Editing a nanobody against a phosphohistidine phosphatase

The target, a phosphohistidine phosphatase from Steroidobacteraceae, or possibly one domain of it: MTVPALWRLSLVRHAQAEIARAEQSDWDRELEPRGRRDAMEMGRRLARQGAPPQRILASPAARTLQTARILAGELGLEDGLIQPHEGLYLASAPRMLDIARALGGEARHLMIVGHNPGISEFADQLSGEHDIDDLPPCAICILHFELRRWSELEWANGVQVQRDHP

The starting nanobody: QGQLVESGGGLVQPGGSLRLSCADAGDNFSKYVMAWYRQAPGKERELVARILSNGRIKYADFVKGRFTISRDNAKSTLYLQMNSLKPEDTAMYYCARFEFGMYAPAEIYWGQGTRVTVSA

The site on the target spans an N-terminal stretch containing Pro4, Leu6 and Arg8, strands bearing His144, Glu146 and Val159 to Asp164, a helix bearing Leu46 and Gln49, and nearby loops. Both chains are numbered sequentially, without an antibody scheme. All structures and effects on binding here are computed, not measured. Each step edits the parent, meaning the best design so far.

Step 1. Does the binder attach better after changing phenylalanine 98 to leucine and methionine 102 to tryptophan?

Prediction: No, about as before, so the parent stays. In the binder's CDR3 loop, Leu98 covers target Leu6, Glu146 and Val159, as phenylalanine does. Trp102 gains target Gln49 but gives up Ile140, Arg163 and a backbone hydrogen bond to Gln162, and binder Tyr103 loses its bond to target Asp164. Gains and losses may cancel.

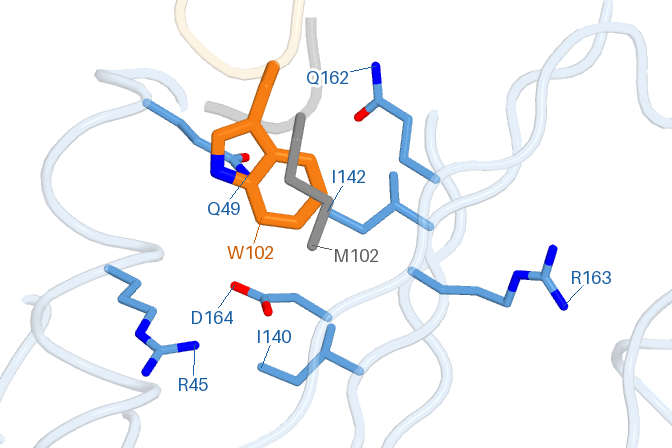
Methionine 102 to tryptophan near target Gln49, Ile142 and Gln162, with the old side chain gray, the new one orange and the target's residues blue. Each close-up shows one of several predicted models, with close polar atoms joined by dashes; the text goes by what most predictions agree on, which may be fewer bonds.

Step 2. Would changing lysine 31 to isoleucine and phenylalanine 98 to glutamine make binding worse or better?

Prediction: Much worse, and the variant cannot be placed reliably on the target. Binder Lys31, in CDR1, has no lasting contact to lose, whereas Phe98 lies against target Leu6 and Val159. A polar amide probably suits that greasy patch poorly, though the two edits are not separated.

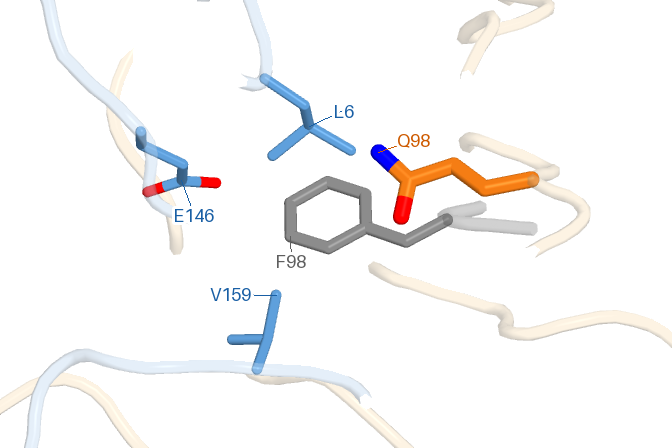
Phenylalanine 98 to glutamine, with target Leu6, Glu146 and Val159.

Step 3. How does changing glycine 101 to histidine affect recognition of the target?

Prediction: Recognition looks essentially the same, and the edit is not kept. This CDR3 position loses a backbone hydrogen bond to target Arg8, and the histidine only grazes target Gln162. There seems to be room for a side chain but little for it to hold.

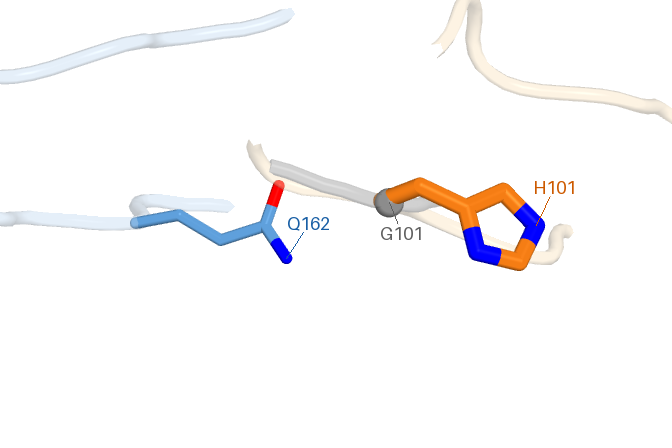
Glycine 101 to histidine, with target Gln162.

Step 4. Does changing alanine 106 to glycine weaken or strengthen the association?

Prediction: It strengthens it, and this variant becomes the parent. Ala106, in CDR3, rests on target Leu6 and His144, while glycine makes a backbone hydrogen bond to His144. Nearby backbone bonds rearrange too: binder Gly101 switches from target Arg8 to Gln162, and binder Tyr103 takes up Arg8. Removing the methyl group plausibly lets the loop settle into a better fit.

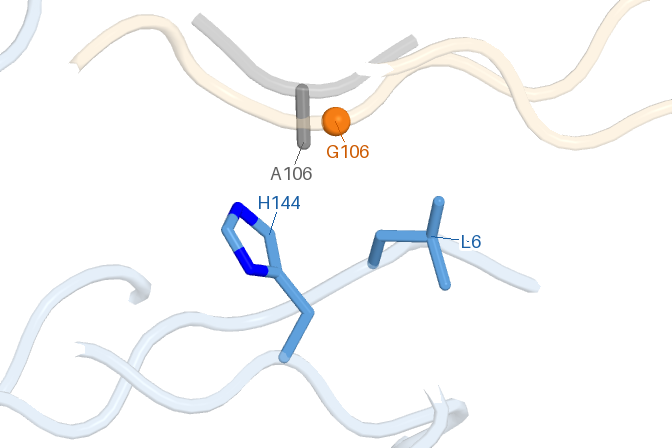
Alanine 106 to glycine, with target Leu6 and His144.

Step 5. After changing valine 33 to threonine, does the binder attach better?

Prediction: No, it attaches far less well. Val33, in CDR1, just brushes target Val159, and threonine adds a hydrogen bond to that residue's backbone. Meanwhile binder Tyr103 and Pro105 lose contacts with target Arg8, although binder Ala104 gains one. These shifts do not clearly explain so large a drop.

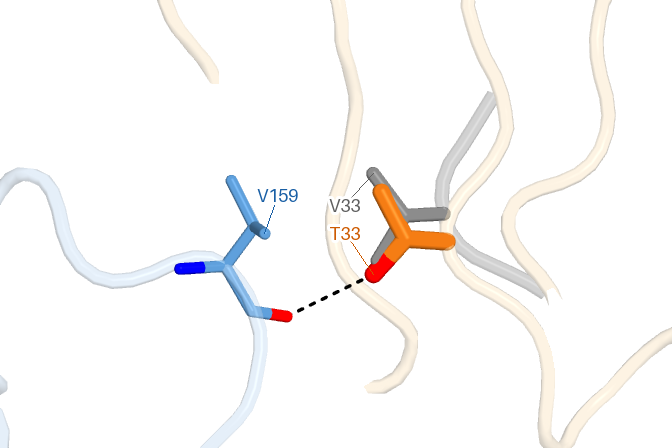
Valine 33 to threonine, with target Val159.

Step 6. Would the binder be worse or better after changing arginine 50 to lysine and arginine 56 to isoleucine?

Prediction: Far worse. Both positions lie in CDR2. Lys50 keeps the salt bridge to target Glu146 but no longer leans on Val159. Ile56 still touches target Glu129, yet cannot reproduce arginine's salt bridge to it or the hydrogen bonds to the target backbone at Ser127 and Ala156. Losing this polar network is a likely cause, with neither edit isolated.

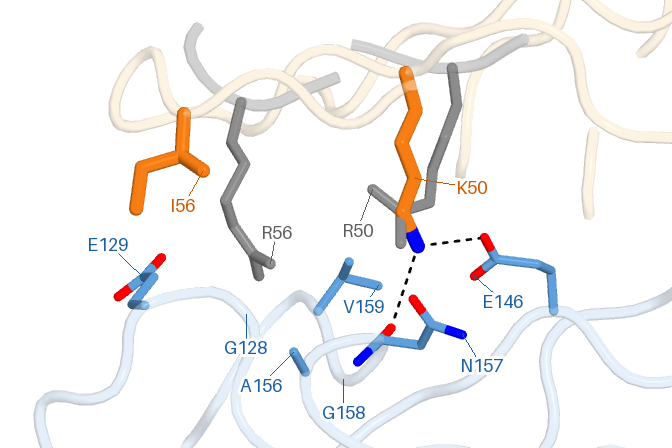
Arginine 50 to lysine and arginine 56 to isoleucine, with target Glu129, Glu146, Ala156 and Val159.

Step 7. What does changing glycine 106 to leucine do to recognition?

Prediction: Recognition suffers greatly. Leucine lies against target Leu6, but the backbone bond to target His144 disappears, as does the one from binder Gly101 to target Gln162. Bulk here probably holds CDR3 away from its preferred seat, outweighing the new hydrophobic contact.

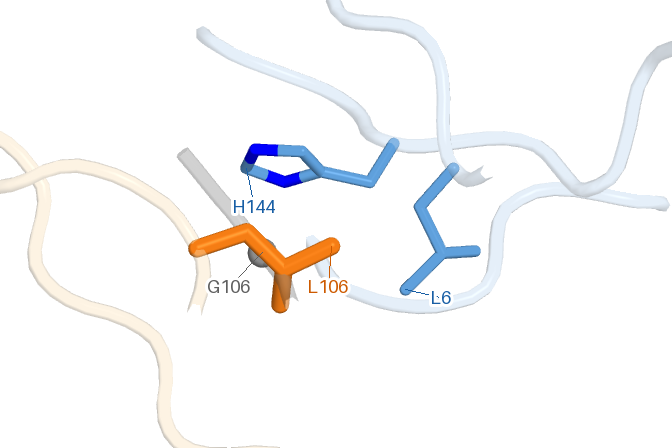
Glycine 106 to leucine, with target Leu6 and His144.

Step 8. Is the association weakened or strengthened by changing glutamate 107 to threonine?

Prediction: Neither, so glutamate stays. Both side chains make only glancing contact with target Leu6, which suggests that this CDR3 position contributes little directly, despite its sensitive neighbour.

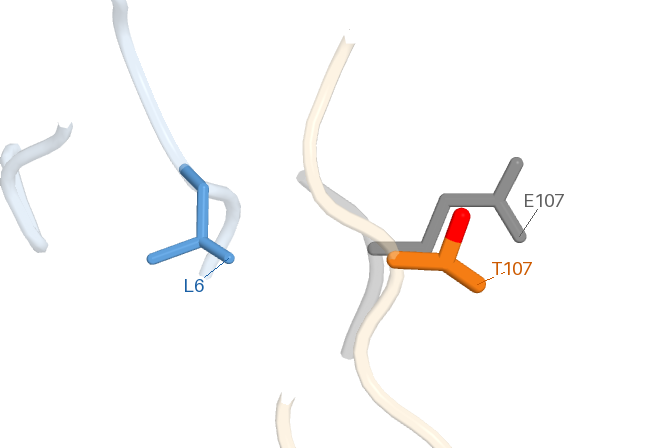
Glutamate 107 to threonine, with target Leu6.

Step 9. Does changing proline 105 to glutamate help the binder attach?

Prediction: No, it attaches much less well. Pro105, in CDR3, sits against target Arg8 and Ala51. Glutamate keeps only Ala51 and forms no salt bridge with the arginine, while binder Tyr103 loses hydrogen bonds to target Arg8 and Asp164. Proline's rigid ring may both fit the surface and shape the loop for its neighbours.

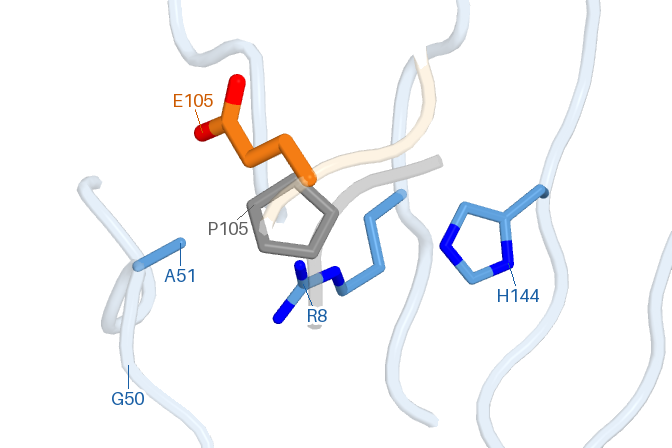
Proline 105 to glutamate, with target Arg8, Gly50, Ala51 and His144.

Step 10. Suppose we change phenylalanine 100 to serine and isoleucine 108 to valine: is binding worse or better?

Prediction: Much worse, with no dependable arrangement of the complex. In the parent's CDR3, Phe100 covers target Leu6, His144 and Gln160, and Ile108 covers target Pro4, Ala5 and Leu6. Both edits remove nonpolar surface around Leu6. Losing the ring is chemically the bigger change, but its share of the damage is unknown.

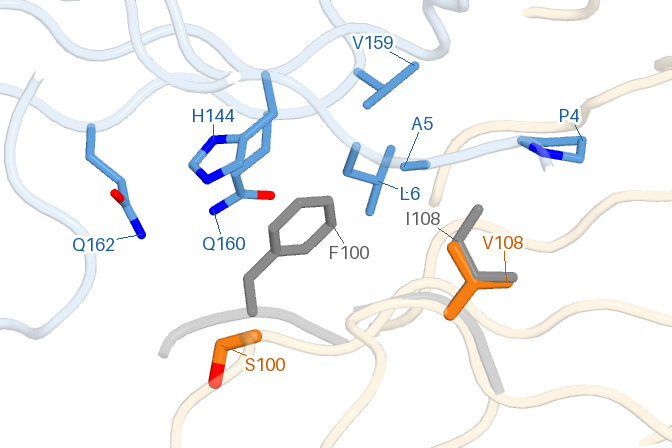
Phenylalanine 100 to serine and isoleucine 108 to valine, overlaid on the parent's pose, with target Pro4, Leu6, His144 and Gln160.

Step 11. How is recognition affected by changing phenylalanine 98 to isoleucine and tyrosine 103 to asparagine?

Prediction: It suffers badly. Binder Tyr103 spreads across target Leu46, Gln49 and Ile142 and hydrogen bonds to Arg8 and Asp164, whereas the short asparagine finds no stable partner. Binder Ile98 also loses target Val159. Removing the tyrosine probably matters, though either edit could contribute.

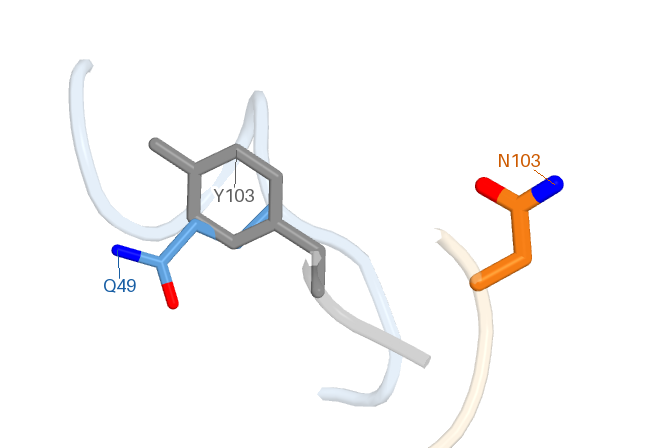
Tyrosine 103 to asparagine, with the parent overlaid on the variant's pose, near target Gln49.

Step 12. Does changing arginine 50 to serine and lysine 58 to serine weaken or strengthen the association?

Prediction: It weakens it sharply, and no trustworthy binding geometry emerges. In the parent's CDR2, Arg50 pairs with target Glu146, rests on Val159 and bonds to the backbone of Asn157, a residue that binder Lys58 also touches. Serines are uncharged and presumably too short to replace these contacts.

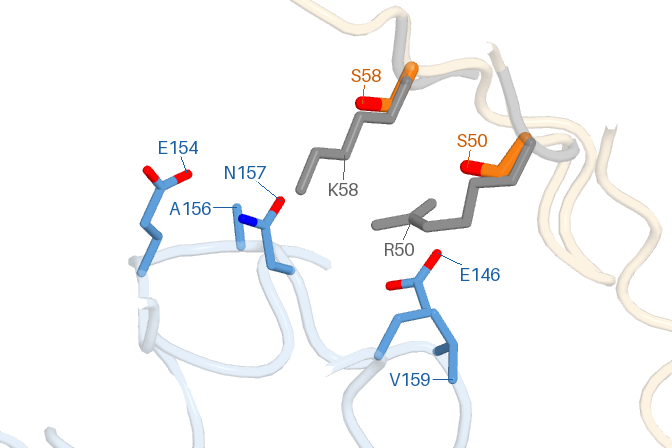
Arginine 50 to serine and lysine 58 to serine, overlaid on the parent's pose, with target Glu146, Asn157 and Val159.

Step 13. Is attachment better after changing valine 33 to threonine and phenylalanine 98 to tyrosine?

Prediction: No, about as before, and the parent stays. Binder Tyr98 keeps the ring's contacts with target Leu6, Glu146 and Val159 and adds a hydrogen bond to Glu146. Binder Thr33, like valine, only skims target Val159. Since threonine alone does so poorly in step 5, the tyrosine appears to compensate for it.

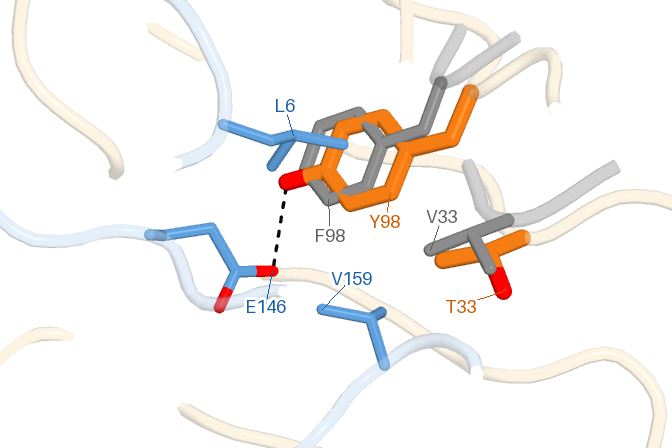
Phenylalanine 98 to tyrosine and valine 33 to threonine, with target Leu6, Glu146 and Val159.

Step 14. Would changing phenylalanine 98 to tyrosine and methionine 102 to phenylalanine make binding worse or better?

Prediction: Better, and both edits join Gly106 in the new parent. Binder Tyr98 again hydrogen bonds to target Glu146, its hydroxyl suiting the carboxylate while its ring covers the nonpolar patch. Binder Phe102 lies against target Gln162, which the previous parent's methionine hardly reaches. Either edit, or both, may supply the gain.

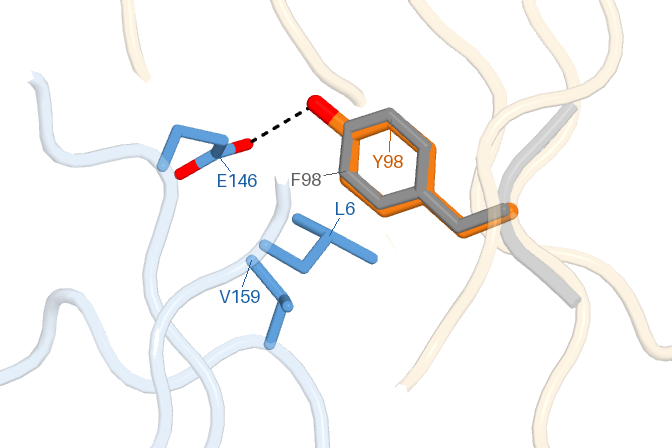
Phenylalanine 98 to tyrosine, with target Leu6, Glu146 and Val159.

Step 15. What is the effect on recognition of changing proline 105 to tyrosine?

Prediction: Recognition suffers, so proline stays. Tyrosine keeps target Ala51, reaches Gln54, Arg108 and His109, and bonds to the backbone of Pro52. Like glutamate in step 9, however, it gives up target Arg8, and binder Asn54 loses its bond to target Glu129. The wider reach apparently does not repay the loss of proline's fit.

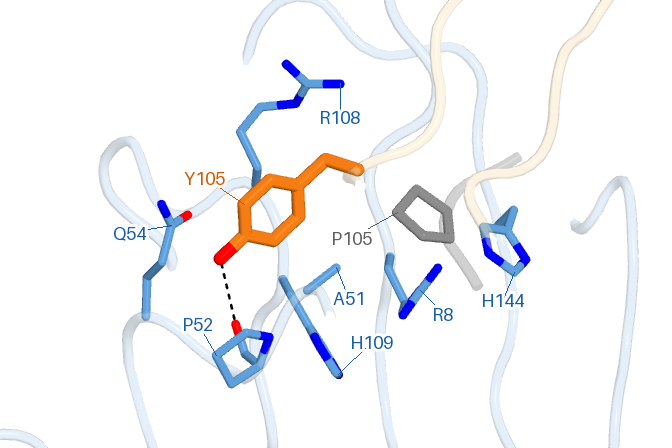
Proline 105 to tyrosine, with target Arg8, Ala51, Pro52, Gln54, Arg108 and His109.

Step 16. Does changing glycine 106 to alanine weaken or strengthen the association?

Prediction: It weakens it, so glycine stays. In this parent Gly106 only lightly meets target Leu6 and His144. Alanine presses on both, but binder Tyr103 and Pro105 lose their contacts with target Arg8. Together with steps 4 and 7, this suggests that glycine's value lies in how it lets the surrounding loop sit.

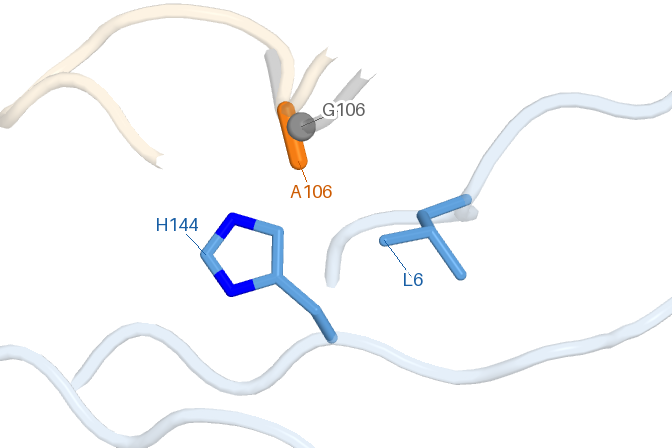
Glycine 106 to alanine, with target Leu6 and His144.

The best design comes from step 14 and is predicted to bind far better than the start. Its edits are phenylalanine 98 to tyrosine, methionine 102 to phenylalanine and alanine 106 to glycine.

Its sequence: QGQLVESGGGLVQPGGSLRLSCADAGDNFSKYVMAWYRQAPGKERELVARILSNGRIKYADFVKGRFTISRDNAKSTLYLQMNSLKPEDTAMYYCARYEFGFYAPGEIYWGQGTRVTVSA

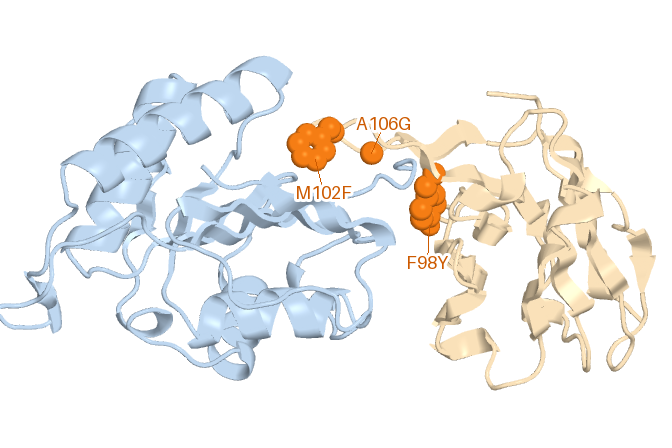
The whole final complex, with the target pale blue, the binder pale orange and the side chains that differ from the start as orange spheres.

The predictions favor a CDR3 that lays aromatic and nonpolar side chains across this target. Binder Tyr98, Phe100 and Ile108 surround target Leu6, with the tyrosine also bonding to target Glu146. Binder Phe102 rests on target Gln162, and binder Tyr103 spans the target's helix and Asp164. The loop does best with proline at 105 and glycine at 106. In CDR2, the predictions favor long, positive side chains, with Arg50 and Arg56 facing target Glu146 and Glu129. The binder's framework residues Tyr37, Arg45 and Trp110 cover target Pro4, though no step tests them.

Binder positions 101 and 107 tolerate the edits tried. The predictions argue against adding a side chain at 106, replacing Pro105, or placing threonine at 33 alongside Phe98. On the less direct evidence of paired edits, they also disfavor trading the rings at 98, 100 and 103 for smaller polar groups, and stripping positive charge from CDR2.